# A nanobody against a helix-turn-helix transcriptional regulator

The surface covered by this nanobody was mostly helical: a long helix face rich in small and aliphatic side chains, bordered by arginines, and a more polar patch beside it. It belonged to a helix-turn-helix transcriptional regulator from Micrococcales, possibly a single domain of that protein.

Target sequence: MIMKLSELQSHDATIRERQEDDPEYAAEAERLALAGAVSLAVVRYRAQHNLTQTAFGRMLNWKQPQVARLERGDTVPSLDSLQRLARVGVIEVHIEQQATYVRALAAS

Starting nanobody: QVQLQESGGGLVQPGGSLRLSCIASGRTSSIHVTGWFRQVPGKERTFVSGILWGSGITYYVNSVKGRFTISRDRAKNTVYLQMNSLKPEDTAVYYCAADTGDDGNLYWGQGTQVTVSS

The two are predicted to dock like this:
Amino acid sequence: MIMKLSELQSHDATIRERQEDDPEYAAEAERLALAGAVSLAVVRYRAQHNLTQTAFGRMLNWKQPQVARLERGDTVPSLDSLQRLARVGVIEVHIEQQATYVRALAAS
Amino acid sequence: QVQLQESGGGLVQPGGSLRLSCIASGRTSSIHVTGWFRQVPGKERTFVSGILWGSGITYYVNSVKGRFTISRDRAKNTVYLQMNSLKPEDTAVYYCAADTGDDGNLYWGQGTQVTVSS
């Protein structure tokens, strides 16, 4: 399943119309959409595997507050964080000329 | 501590609609993410849709896009799932879930049955 930035922002069309004419607002909207996509992928993964934030954090060599911060979805994860999530099978990261997005992976 | 209660399930014909509600109580200010999962007997619980509590950013699995709409009313501490164009394969127990950053727990409601049958 692939989460695209446009799919994450479909409910705010009126506000997005004005902000899409401003590069600074467009860049911020894209950043928040990526952060949100990662948050939802992690929450989905933990729910599917019946994991607490602490137990999930051990898989990534993170402490619970780092997982909680990621799950808030208000800051873009670092490249290192994205790589860790990808290695344990939570997401795939796609970096393309026109978009950066993540794909939430089901338990394989 | 967060408590969740689902409602709005029932029996509906294919093509019909239902609106599920999930009311949160307790330490609701700590909720970051809410969403809906569903479970068919004998199978694992699967994700349906989620919404970030602050920003309102939503996410849907492909099988429900265009048919289901998640929303929230922050004043009422309620998340909704509007389900349109229902199909027999949507038959499941639907669970509301909330994720908080304070205590590391994922909170679940008790579920509401949705049955789509002619």
């Amino acid at each position: 399943m692939i989460m695209k930035l446009s799919e994450l922002q479909s409910h705010d069309a009126t506000i997005r119309e004005r902000q899409e004419d401003d590069p600074e607002y467009a860049a911020e909207a894209e950043r928040l959409a990526l952060a949100g996509a990662v948050s939802l992928a992690v929450v989905r993964y933990r729910a599917q595997h019946n994991l607490t934030q602490t137990a999930f954090g051990r898989m990534l060599n993170w402490k619970q507050p780092q997982v909680a911060r990621l799950e808030r979805g208000d800051t873009v994860p670092s490249l290192d964080s994205l790589q860790r999530l990808a290695r344990v099978g939570v997401i795939e990261v796609h970096i393309e000329q026109q978009a950066t997005y993540v794909r939430a992976l089901a338990a394989s | 501590q967060v408590q969740l209660q689902e409602s709005g399930g029932g029996l509906v014909q294919p093509g019909g609609s239902l609106r599920l509600s999930c009311i949160a109580s307790g330490r609701t200010s700590s909720i970051h993410v809410t969403g809906w999962f569903r479970q068919v007997p004998g199978k694992e619980r699967t994700f349906v849709s989620g919404i970030l509590w602050g920003s309102g950013i939503t996410y849907y699995v492909n099988s429900v896009k265009g048919r289901f709409t998640i929303s929230r009313d922050r004043a009422k501490n309620t998340v909704y799932l509007q389900m349109n164009s229902l199909k027999p394969e949507d038959t499941a127990v639907y669970y509301c879930a909330a994720d908080t950053g304070d205590d590391g727990n994922l909170y679940w409601g008790q579920g509401t049955q949705v049955t789509v049958s002619s």

Numbering is sequential along each chain, with no antibody scheme applied. At the start, the binder's CDR2 lay over target L32, G36 and L40, while its framework residues F37, F47 and W108 covered target R44 and A47. CDR1 reached target V43 and R72, and in CDR3, D99 formed a salt bridge with target R46.

Each round made one substitution in the parent sequence, the best design so far, and was judged against it. All structures and binding outcomes here are computer predictions, not measurements.

## CDR3 and CDR2 along the helix face

The first round made L106P in CDR3, where the leucine rested against target A47. This was predicted to weaken binding. The variant could not be placed reliably on the target, so its contacts are unknown. Proline has less reach than leucine and restricts the backbone, and either could have disturbed the fit.

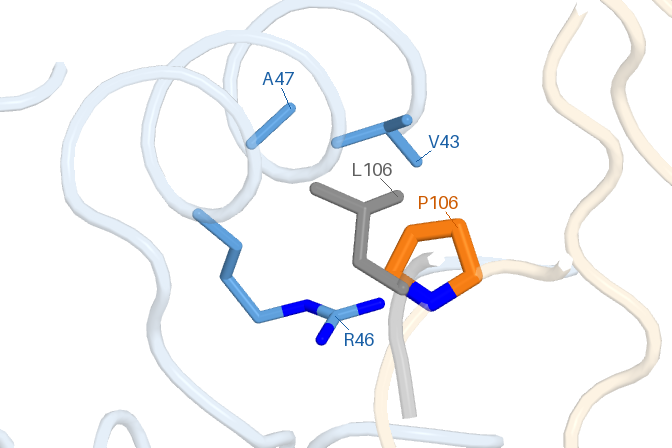
L106P near target V43, R46 and A47, with the old side chain in gray, the new one in orange and target residues in blue. These views use one predicted model apiece and draw its polar contacts as dashes; the text follows the consensus of the predictions, so the two can differ.

Binder L52, in CDR2, lay against target G36 and L40, and round two tried L52Y. The substitution was predicted to destabilize the complex, and again no dependable binding mode emerged. A glycine lets a neighbor come close to its helix, and a long, rigid tyrosine may have suited that space less well than leucine.

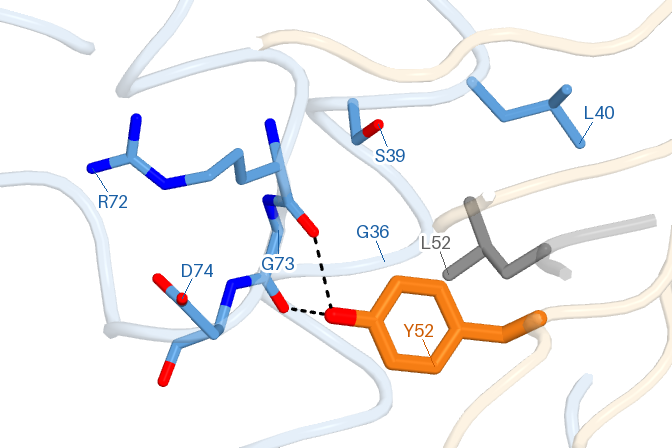
L52Y beside target G36, S39, L40 and R72.

Next came I51L, at a binder residue that only grazed target L40. It was predicted to be neutral. Leucine kept the same marginal contact, as expected if this side chain contributed little to the interface.

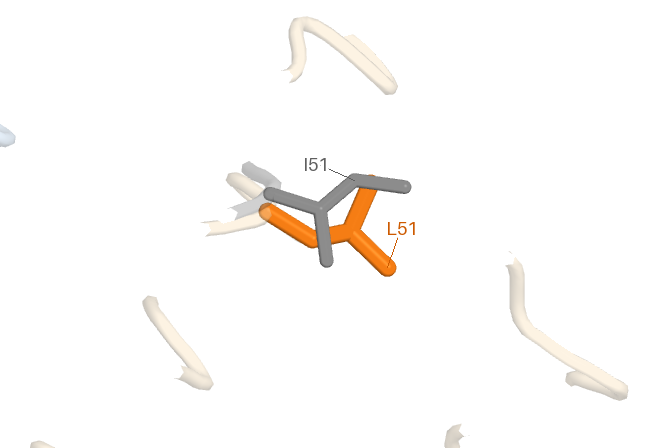
I51L, with no target residue close enough to be drawn.

## The CDR3 loop and the CDR2 flank

G101A added a methyl group to CDR3, where the glycine had skimmed target Q53, Q64 and A68. Predicted binding was essentially unchanged. Alanine brushed the same residues and also target R72, so there seemed to be room for a small side chain but little for it to grip.

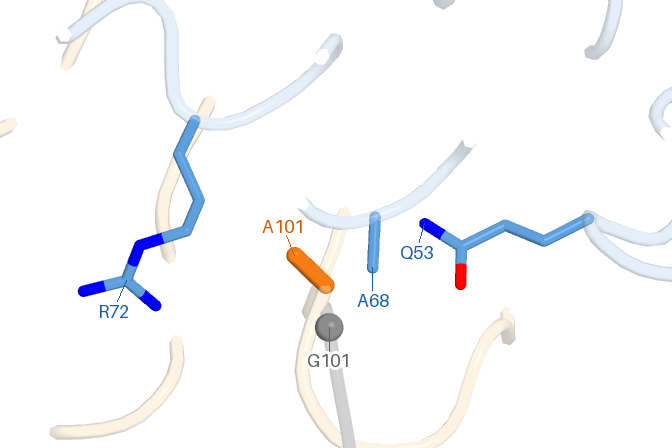
G101A near target Q53, A68 and R72.

The same lightly engaged glycine was then changed by G101S. This too was predicted to be neutral. Serine stayed in faint contact with target Q64 and A68, and binder H32 picked up a contact with target E71, but the new hydroxyl found no hydrogen-bond partner on the target.

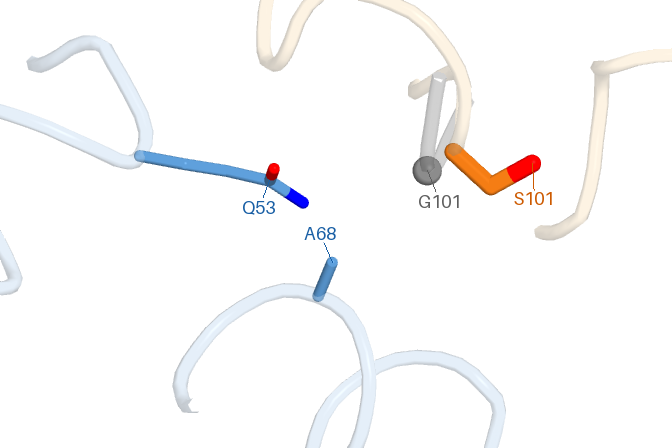
G101S near target Q53 and A68.

Round six returned to the leucine over target A47 with L106E. It was predicted to diminish binding sharply, and the variant's position on the target was uncertain. Although target R46 was nearby, a carboxylate over an alanine methyl group would probably give up water with little in return.

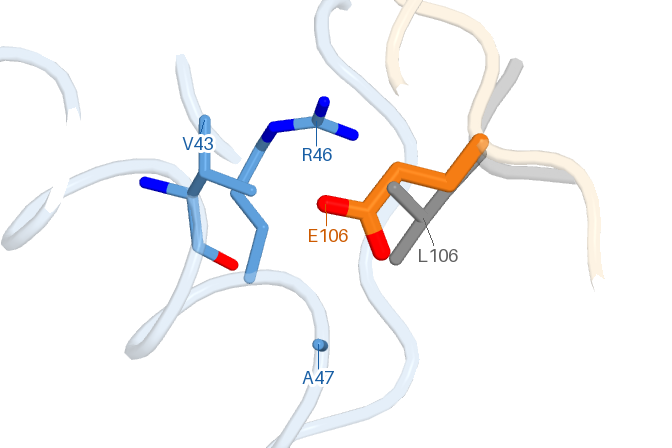
L106E, laid onto the earlier design's pose, with target V43, R46 and A47.

In CDR2, I57Q replaced an isoleucine that leaned on target L32. The prediction showed no appreciable change in binding. Glutamine hydrogen-bonded to the backbone of target A33 instead, apparently an even trade of a nonpolar contact for a polar one.

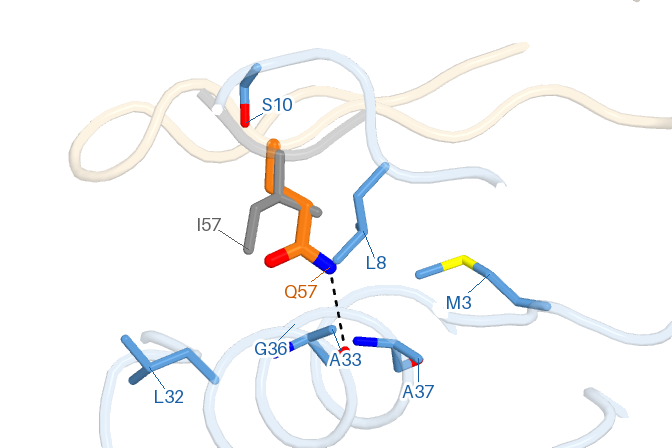
I57Q among target L32, A33, G36 and A37.

G50D put an acidic side chain on a CDR2 glycine that lay just within reach of target L40. The change was predicted to be deleterious, and no trustworthy arrangement of the complex was found. Aspartate may have been too crowded, or too poorly solvated, so near the leucine.

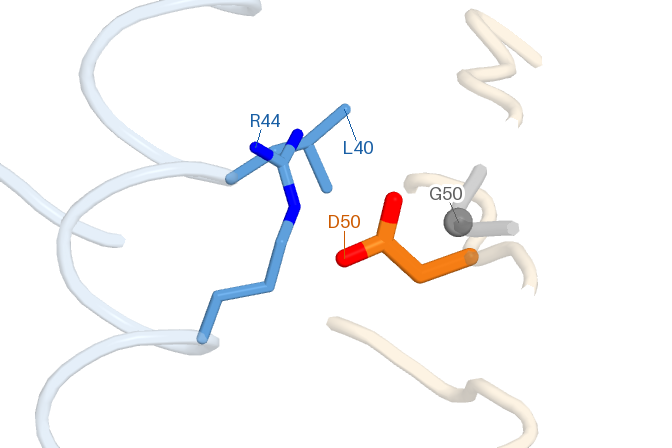
G50D with target L40 and R44.

## The margins of the contact surface

Binder N105, in CDR3, had no consistent contact with the target when round nine made N105Y. This was predicted to strengthen binding, and the variant became the parent sequence. The tyrosine settled against T52 in a target loop, probably because its ring could reach and cover a surface that asparagine had left unused.

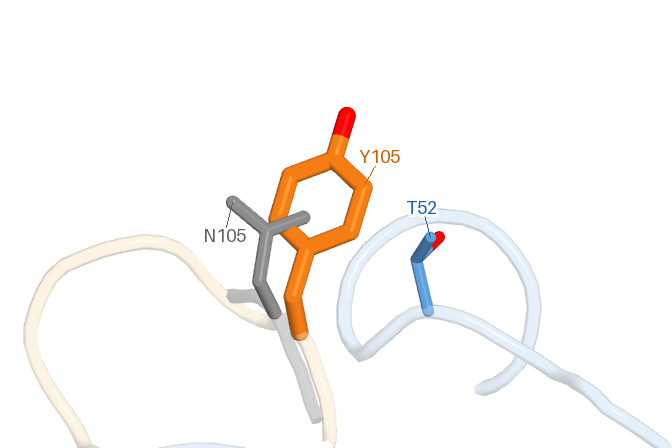
N105Y beside target T52.

Y59Q followed in CDR2, removing a ring that touched target M3 and L40. The complex was predicted to be stabilized, and Q59 was carried forward. Glutamine lost the M3 contact but kept L40 and hydrogen-bonded to target R44. Elsewhere, binder L52 gained target S39, binder I57 gained target G36, and the backbone of binder R45 hydrogen-bonded to target Q48. A slimmer side chain with a polar tip may have let CDR2 seat more closely while engaging the arginine.

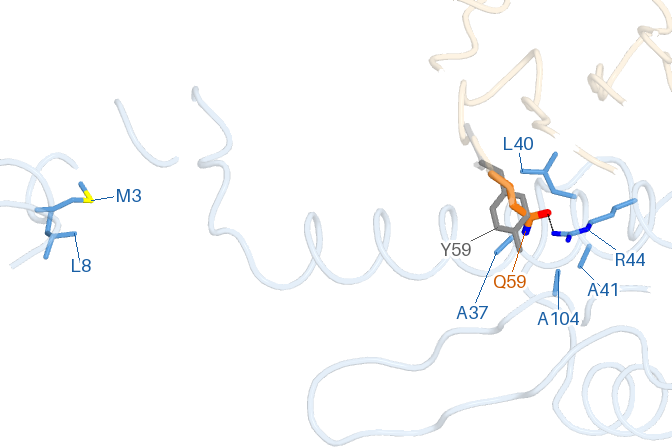
Y59Q with target M3, L40 and R44.

Round eleven made D102G in CDR3, where the aspartate had only a glancing contact with target Q64. Binding was predicted to stay about the same, so the aspartate remained. The glycine backbone did hydrogen-bond to Q64, but added loop flexibility may have offset the gain.

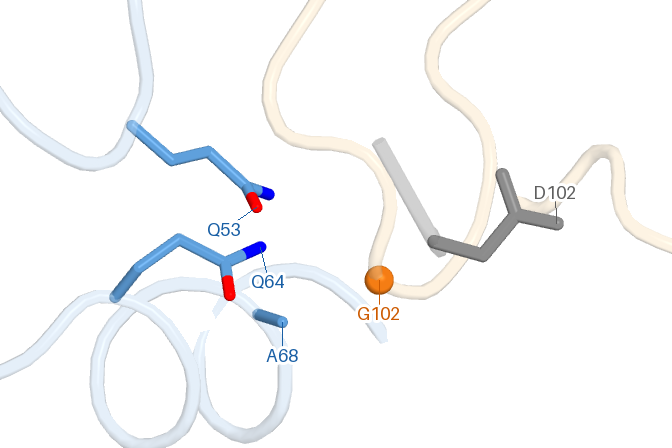
D102G near target Q53, Q64 and A68.

In CDR1, binder H32 lay against target R72, and the substitution was H32Q. It was predicted to boost binding and joined the parent sequence. Glutamine preserved the R72 contact and added a hydrogen bond to the backbone of target A68. Its flexible amide probably reached a partner that the histidine ring could not.

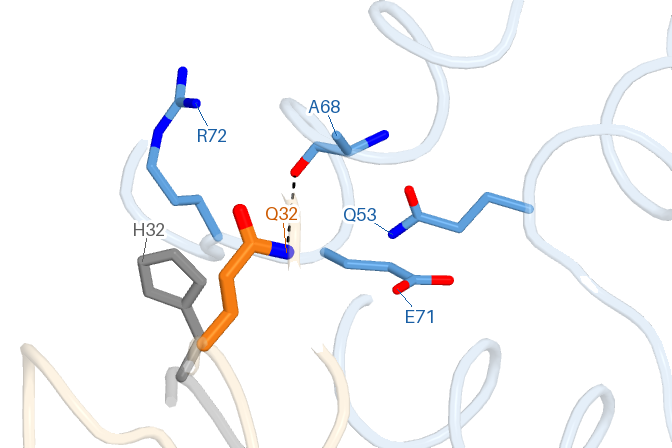
H32Q with target A68, E71 and R72.

## Across the helix face and the R72 patch

By round thirteen, binder L106 touched both R46 and A47 of the target, and L106F exchanged it for an aromatic. Weaker binding was predicted. Phenylalanine kept A47 but contacted target V43 in place of R46, while binder D99 lost its own contact with V43. The ring may have intruded on that neighbor. Together with the proline and glutamate results, this suggested that the site needed leucine's shape as well as its hydrophobicity.

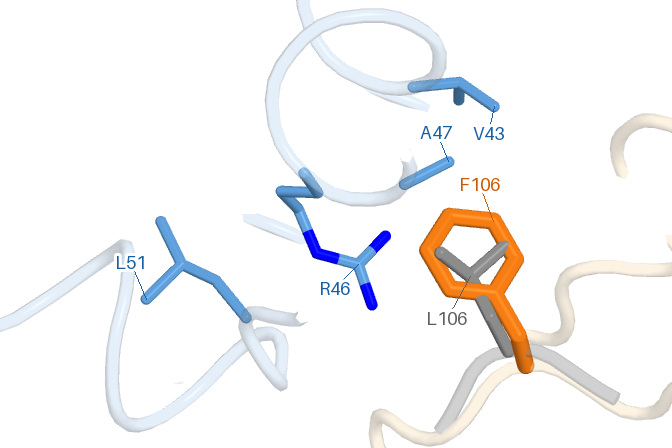
L106F against target V43, R46 and A47.

L52S shortened a binder leucine that now spanned target G36, S39, L40 and G73. It was predicted to destabilize the complex. Serine made only faint contact with target L40 and R72. Binder V33 gained L40, but the hydrogen bonds from binder Q32 to target A68 and from binder E44 to target Q48 disappeared. With both tyrosine and serine disfavored, a medium-sized aliphatic side chain seemed the best match.

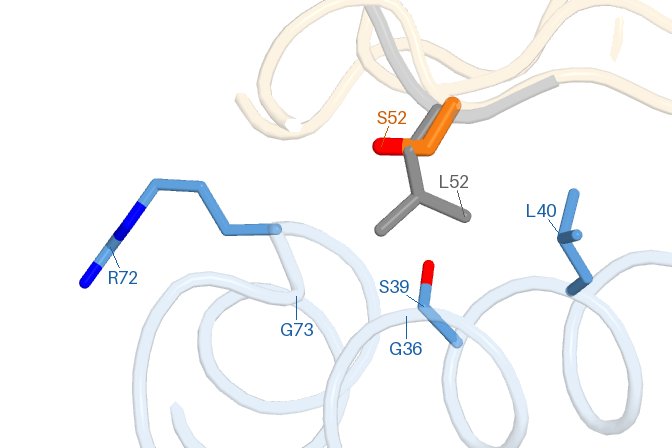
L52S with target G36, S39, L40, R72 and G73.

Q32F then replaced the CDR1 glutamine that contacted target R72 and bonded to the A68 backbone. The substitution was predicted to be deleterious. Phenylalanine still lay against R72, and binder I57 gained a contact with target A33, but the hydrogen bond was gone. Histidine, phenylalanine and glutamine all touched the arginine, so that bond was the likeliest source of glutamine's advantage.

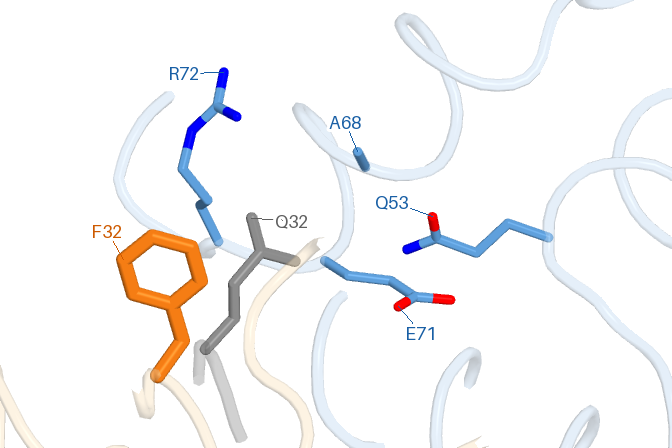
Q32F with target A68, E71 and R72.

Binder I51, still at the very edge of contact with target L40, was revisited with I51M. The predicted effect was negligible. Methionine, like leucine before it, came no closer to engaging the target.

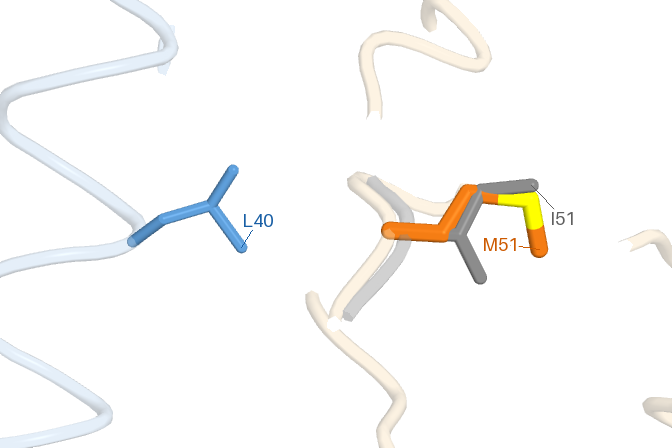
I51M near target L40, with the old binder laid onto the new pose.

With Q59W, a large indole replaced the glutamine that touched target L40 and hydrogen-bonded to target R44. Binding was predicted to weaken greatly. The nanobody shifted, and the tryptophan contacted target L40 and V43 while hydrogen-bonding to target S39 and the backbone of target E71. These contacts came at the expense of the R44 bond, the binder Q32 and E44 hydrogen bonds, and the contact between binder L52 and target S39. The indole probably could not fit without moving the whole binder, in keeping with the earlier preference for glutamine over tyrosine.

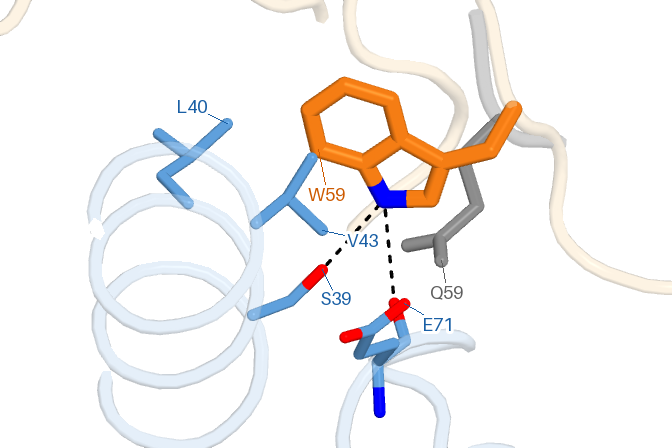
Q59W with target S39, L40, V43 and E71, the old binder laid onto the new pose.

Round eighteen made I57F, where the binder's isoleucine met target L32 and G36. This was predicted to be beneficial and was kept. Phenylalanine left L32 and spread over target A33, G36, A37 and L40. Binder T46 gained a contact with target S108, while binder L52 lost target G36 and binder E44 lost its bond to target Q48. The small alanine and glycine residues likely offered a flat bed that a ring covered better than isoleucine or glutamine.

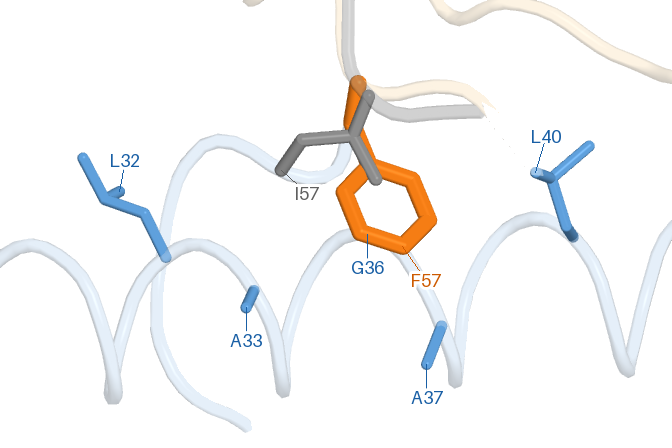
I57F over target A33, G36, A37 and L40.

## What the target wants from a binder

The best design combined N105Y, Y59Q, H32Q and I57F. It was predicted to bind far more strongly than the starting nanobody, and its interface was modelled with confidence.

Final nanobody: QVQLQESGGGLVQPGGSLRLSCIASGRTSSIQVTGWFRQVPGKERTFVSGILWGSGFTQYVNSVKGRFTISRDRAKNTVYLQMNSLKPEDTAVYYCAADTGDDGYLYWGQGTQVTVSS

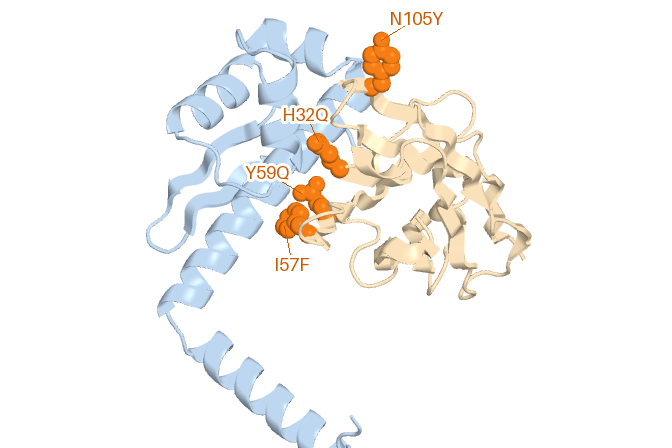
The final complex, with the target in pale blue, the binder in pale orange and side chains that differ from the start as orange spheres.

The predictions favored close, shape-matched coverage of the target helix running through A33 to A47. That meant a flat aromatic at binder position 57 over the alanine and glycine patch, a leucine at 52 against target S39 and L40, and another leucine at 106 against target R46 and A47. At the rim, a tyrosine at 105 extended the contact to target T52.

Beside the target's arginines, the predictions favored glutamine over rings. Binder Q59 hydrogen-bonded to target R44, and binder Q32 lay against target R72 while bonding to the A68 backbone. The salt bridge from binder D99 to target R46, the backbone bond from binder G104 to target Q53, and the contacts of binder V33, F37, F47 and W108 were present in both the starting and final designs, though no substitution tested them.

Binder positions 51, 101 and 102 were indifferent to the changes tried. The predictions argued against aromatics at 32 and 59, tyrosine or serine at 52, aspartate at 50, and proline, phenylalanine or especially glutamate at 106.